The target was FabZ from Flavobacteriaceae, a dehydratase of bacterial fatty acid synthesis.

Target sequence: MNVFTKKITDKDFIGKLIPQKAPFVMVDKLLHFEEKKVVAGLTISEENIFSQNNKFTAPGLIEHMAQTVALYTGYQFFLKEEKAPIGYIGAIKKAEIFELPLVGTELKTTATILHDIMGVTLVAIETECDGKIIAASEMKTVLAN

The binder was an antibody Fv, numbered here sequentially along each chain.

Starting sequences: VH: QVQLQESGPGLVKPSETLSLTCTVSGFLVKDHAWHWVRQAPGKGLEWLGVIIFPGNEFYNTPFTSRLTISVDTSKNQFSLKLSSVTAADTAVYYCARIEQGGFKHWGQGTLVTVSS VL: EIVLTQSPDFQSVTPKEKVTITCRASQSISKYLHWYQQKPDQSPKLLIKHASTLVSGIPSRFSGSGSGTDFTLTINSLEAEDAATYYCQQNDDAPRTFGQGTKLEIK

The site on FabZ combined helical residues, including Phe13, Lys16, Phe78, Leu79 and Lys80, with loop residues near the N-terminus and the acidic pair Glu81 and Glu82. All structures and effects on binding described here came from computational prediction, not laboratory measurement. Each candidate was made from the best design so far, called the parent, and compared with it.

## Candidate 1: heavy-chain P54Q, N56Y and G101L

Of the three heavy-chain residues swapped, Asn56 in CDR-H2 had hydrogen-bonded to the backbone of target Lys6. Nearby Pro54 had no consistent contact, and Gly101 in CDR-H3 only grazed target Glu81 and Glu82. Predicted affinity fell sharply. The candidate could not be placed reliably on FabZ, and although all three side chains had grown, no single swap could be blamed.

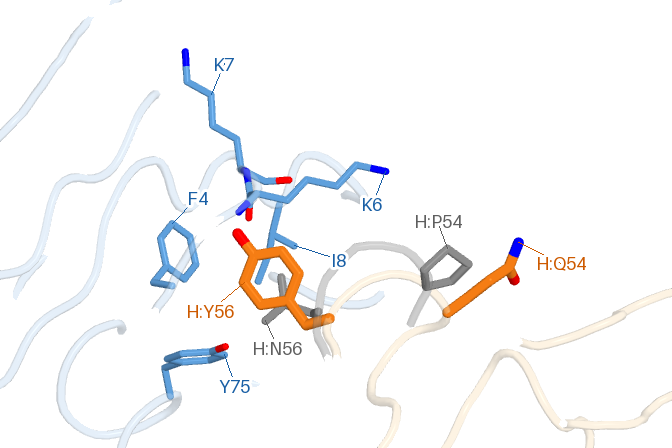
Heavy-chain N56Y and P54Q are overlaid on the parent's pose, with old side chains gray, new ones orange, and target Phe4, Lys6, Lys7, Ile8 and Tyr75 blue. Here and below, any dashes link polar atoms that lie close in one sampled model; a bond that most other predictions lack is treated as absent in the text.

## Candidate 2: light-chain Y32R

Light-chain Tyr32 in CDR-L1 rested against target Glu82, and Y32R put a positive charge in its place. The swap was predicted to weaken binding. No dependable structure of the complex emerged, but the result suggested that an opposite charge near Glu82 could not substitute for the ring's packing.

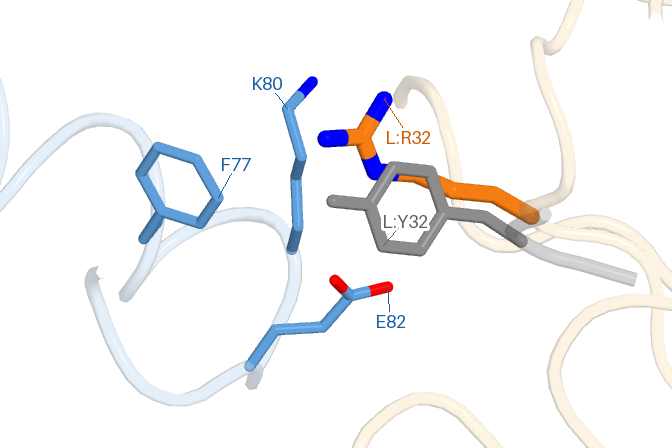
Light-chain Y32R is shown with target Phe77, Lys80 and Glu82.

## Candidate 3: light-chain D92Q

Light-chain Asp92 in CDR-L3 held target Lys80 through a salt bridge and a backbone hydrogen bond. With neutral glutamine there, the candidate came out behind in the prediction. Its placement was uncertain, though losing the charge pair was a likely cause.

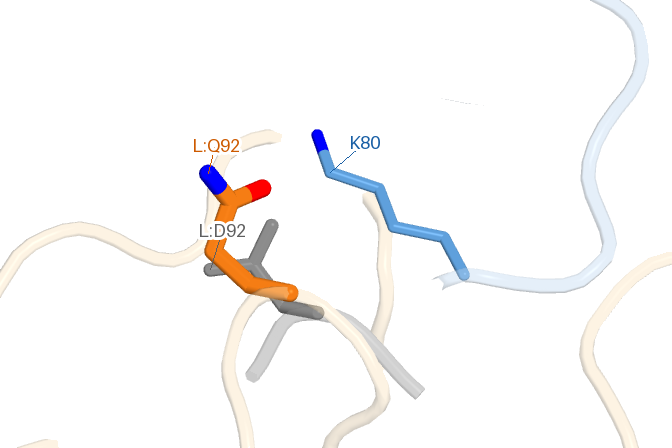
Light-chain D92Q is shown beside target Lys80.

## Candidate 4: heavy-chain I98A

Heavy-chain Ile98 in CDR-H3 lay against target Glu81, and I98A trimmed it to a methyl group. The modelled interaction got much weaker, leaving no trustworthy binding geometry. Glutamate has a nonpolar stem beneath its charged tip, and alanine was probably too small to cover it.

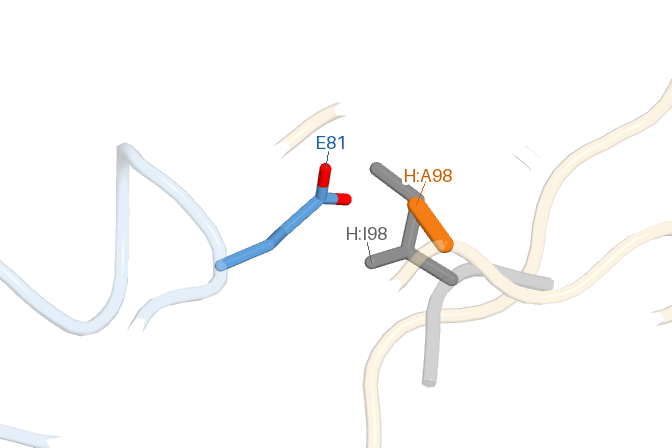
Heavy-chain I98A is shown beside target Glu81.

## Candidate 5: light-chain D92W

This swap replaced light-chain Asp92, the salt-bridge partner of target Lys80, with bulky tryptophan. Predicted affinity fell, and the new contacts could not be read with confidence. An aromatic ring can associate with lysine, but the losses with both glutamine and tryptophan pointed to a preference for negative charge here.

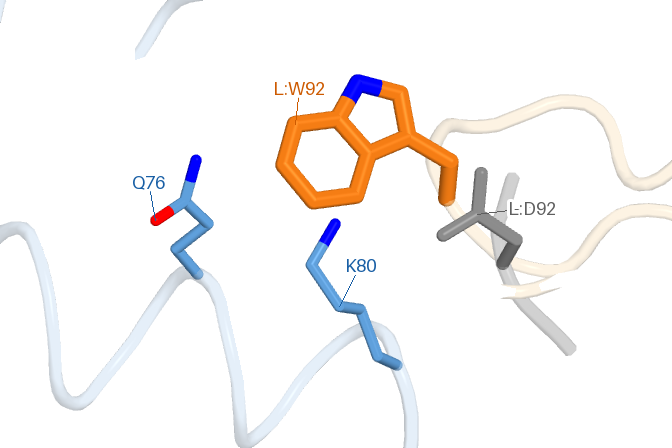
Light-chain D92W is shown with target Gln76 and Lys80.

## Candidate 6: light-chain N91R

Light-chain Asn91 in CDR-L3 only brushed target Lys80. Swapping it for arginine was predicted to diminish binding greatly. The complex was too uncertain to show why, though a long, positive side chain might have crowded the interface or repelled the lysine.

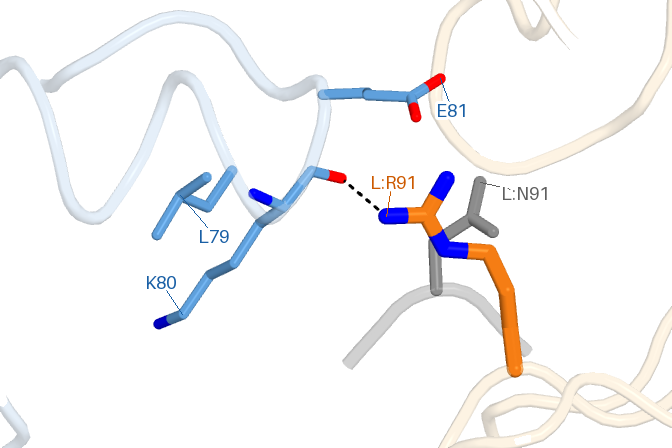
Light-chain N91R is shown with target Leu79, Lys80 and Glu81.

## Candidate 7: heavy-chain H35G, Y59F and I98V

Heavy-chain His35 in CDR-H1 hydrogen-bonded to target Glu81 and, like Ile98, sat against it, while heavy-chain Tyr59 in CDR-H2 scarcely reached target Asn2. With all three swapped, the candidate came out far behind in the prediction and lacked a reliable orientation. Shrinking two partners of Glu81 was a plausible cause, but the swaps' effects could not be separated.

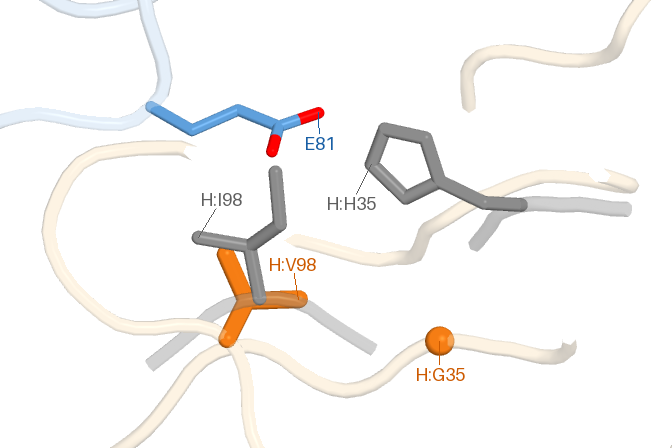
Heavy-chain I98V and H35G are shown with target Glu81.

## Candidate 8: light-chain A94L

Light-chain Ala94 in CDR-L3 had no lasting contact with FabZ, and A94L lengthened its nonpolar side chain. Predicted affinity rose sharply, and this candidate became the parent. Leucine reached target Val3, probably burying surface that alanine had left open. Elsewhere, heavy-chain Phe53 met target Phe78, light-chain Asn91 hydrogen-bonded to target Glu82, and light-chain Arg96 settled against target Lys80.

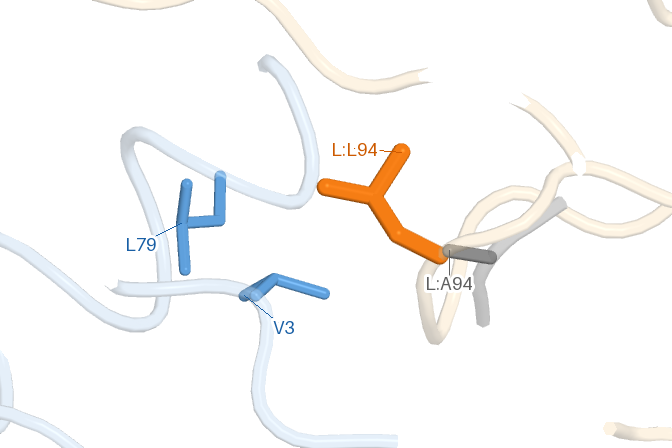
Light-chain A94L is shown with target Val3 and Leu79.

## Candidate 9: light-chain Y32L

Y32L exchanged light-chain Tyr32, which leaned on target Glu82, for a branched aliphatic residue. The modelled interaction got far weaker. Leucine still touched Glu82, but light-chain Asn91 lost its hydrogen bonds to that residue and the target Lys80 backbone, and heavy-chain Phe53 left target Phe78. Together with Y32R, this suggested that tyrosine's shape helped keep other contacts in position.

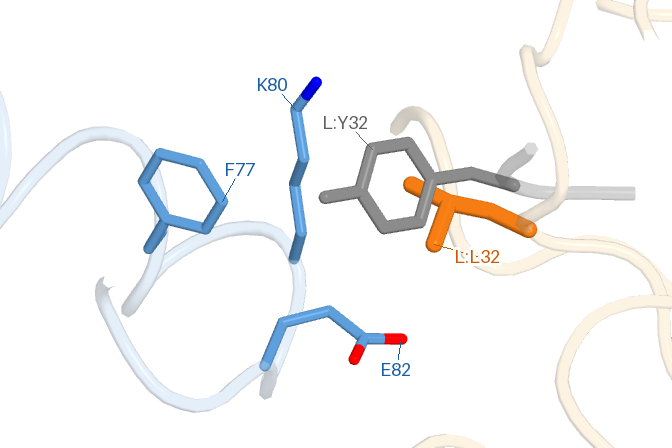
Light-chain Y32L is shown with target Phe77, Lys80 and Glu82.

## Candidate 10: heavy-chain I52F

Heavy-chain Ile52 in CDR-H2 touched target Phe78 in the parent. The swap to phenylalanine was predicted to strengthen binding and was carried forward. The ring spanned target Phe78, Leu79 and Glu81, likely filling the space more completely. Heavy-chain Pro54 gained contact with target Phe13, and heavy-chain Asn56 hydrogen-bonded to target Thr5 and the Lys6 backbone. In exchange, heavy-chain Phe53 lost target Phe13 and Phe78, and heavy-chain Phe58 lost target Val3.

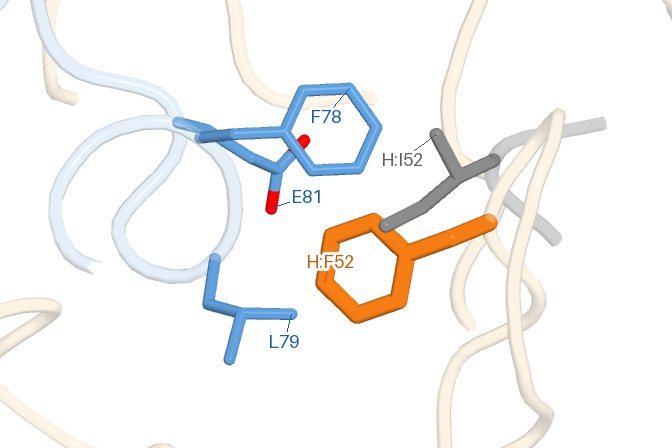
Heavy-chain I52F is shown with target Phe78, Leu79 and Glu81.

## Candidate 11: heavy-chain N56E

N56E put a longer, acidic side chain where heavy-chain Asn56 had bonded to target Thr5 and the Lys6 backbone. Predicted affinity was essentially unchanged, so the parent stayed. Glutamate hydrogen-bonded to target Tyr75 instead, while heavy-chain Pro54 and Phe58 lost target Phe13 and Asn2, respectively. The gain and losses apparently balanced.

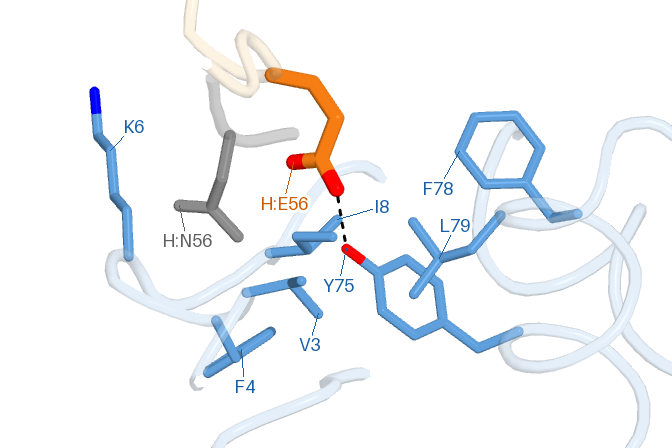
Heavy-chain N56E is shown with target residues including Lys6, Ile8, Tyr75 and Phe78.

## Candidate 12: heavy-chain F52L, P54A and I98F

Before these swaps, heavy-chain Phe52 covered target Phe78, Leu79 and Glu81, while heavy-chain Pro54 and Ile98 touched target Phe13 and Glu81, respectively. The candidate came out about level in the prediction and was not kept.

Leu52 no longer reached Leu79, but Ala54 and Phe98 retained their predecessors' partners. Heavy-chain Phe53, Phe58 and Gln100 picked up target Phe13, Val3 and Lys83, respectively, while heavy-chain Asn56 lost its hydrogen bonds and Phe58 left target Asn2. These changes may have offset one another.

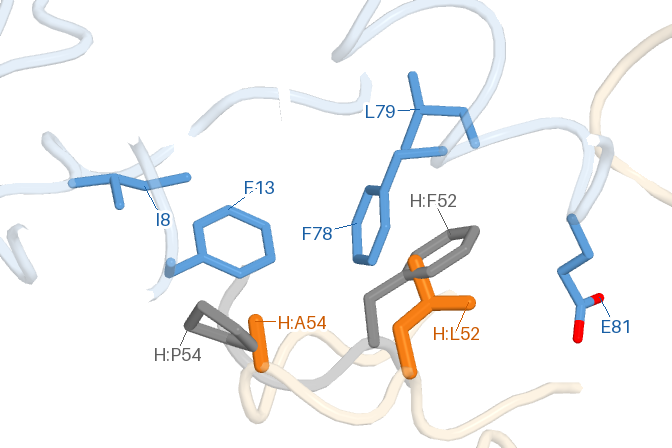
Heavy-chain F52L and P54A are shown with target Ile8, Phe13, Phe78, Leu79 and Glu81.

## Candidate 13: heavy-chain P54N, N56E and G102A

In the parent's heavy chain, Pro54 touched target Phe13, Asn56 bonded to target Thr5 and Lys6, and Gly102 in CDR-H3 had no regular target partner. Together the swaps were predicted to boost binding, giving a new parent.

Asn54 lay against target Phe13 and Phe78, Glu56 pressed against and hydrogen-bonded to target Tyr75, and Ala102 remained without a partner. Heavy-chain Phe53 regained Phe13 and Phe78, and heavy-chain Phe58 traded target Asn2 for Val3. Since N56E alone had been neutral, the gain seemed to require at least one other swap, perhaps through fuller coverage of the target's aromatic patch.

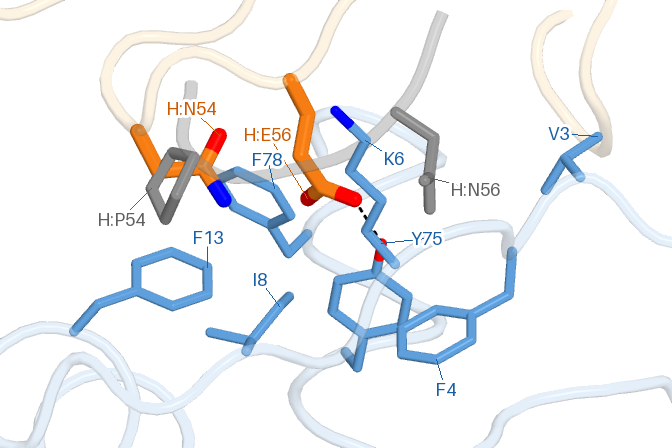
Heavy-chain N56E and P54N are shown with target residues including Lys6, Phe13, Tyr75 and Phe78.

## Candidate 14: heavy-chain Q100L

Heavy-chain Gln100 in CDR-H3 only skimmed target Glu81 and Glu82, and Q100L made it nonpolar. Predicted affinity fell steeply, so the parent was retained. Leucine found no stable partner and the binder shifted, separating heavy-chain Phe58 from target Val3 and light-chain Tyr32 from target Lys80. A polar residue may suit these acidic surroundings better, but glutamine's faint contacts did not explain so large a loss.

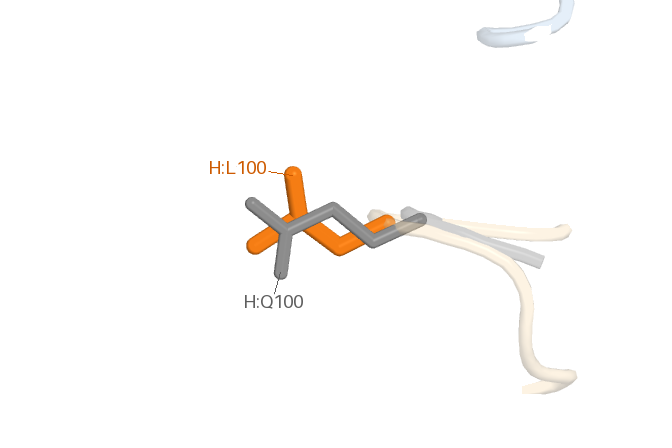
Heavy-chain Q100L is shown with the parent overlaid on the candidate's pose.

## The resulting design

Candidate 13 was the best overall and came out far ahead of the start in the prediction, with a confidently modelled interface. It carried light-chain A94L and heavy-chain I52F, P54N, N56E and G102A.

Final sequences: VH: QVQLQESGPGLVKPSETLSLTCTVSGFLVKDHAWHWVRQAPGKGLEWLGVIFFNGEEFYNTPFTSRLTISVDTSKNQFSLKLSSVTAADTAVYYCARIEQGAFKHWGQGTLVTVSS VL: EIVLTQSPDFQSVTPKEKVTITCRASQSISKYLHWYQQKPDQSPKLLIKHASTLVSGIPSRFSGSGSGTDFTLTINSLEAEDAATYYCQQNDDLPRTFGQGTKLEIK

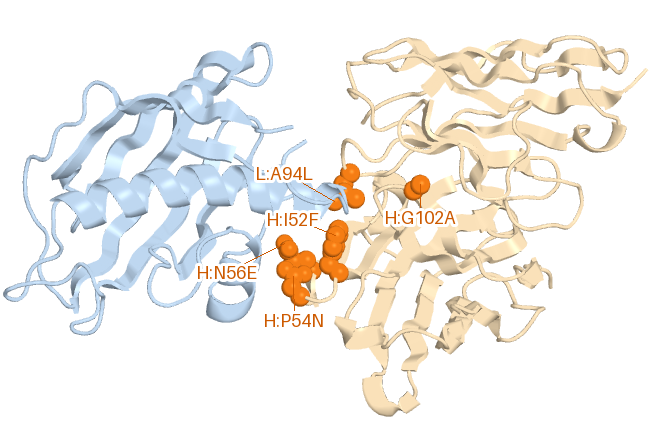
The whole final complex is shown with FabZ pale blue, the binder pale orange, and side chains that differ from the start as orange spheres.

The predictions favored a binder that surrounded target Lys80, Glu81 and Glu82 with complementary groups. In the light chain, that meant acidic Asp92 for Lys80, basic Arg96 for Glu81, hydrogen-bonding His50 and Asn91 for Glu82, and aromatic Tyr32 across Lys80 and Glu82. The heavy chain held Glu81 through hydrogen bonds from His35 and the Gly101 backbone, with a sizeable hydrophobic side chain at position 98.

On the target's hydrophobic patch of Val3, Phe13, Phe78 and Leu79, the predictions favored broad coverage by heavy-chain Phe52, Phe53 and Phe58 and by light-chain Leu94, which ended up against Leu79. Polar heavy-chain Asn54 and Glu56 fitted alongside, the latter engaging target Tyr75, though their benefit appeared only as a set with heavy-chain Ala102.

The swaps to avoid, by these predictions, were those that removed the charge at light-chain 92, replaced the ring at light-chain 32, put arginine at light-chain 91, cut heavy-chain 98 down to alanine, or placed leucine at heavy-chain 100.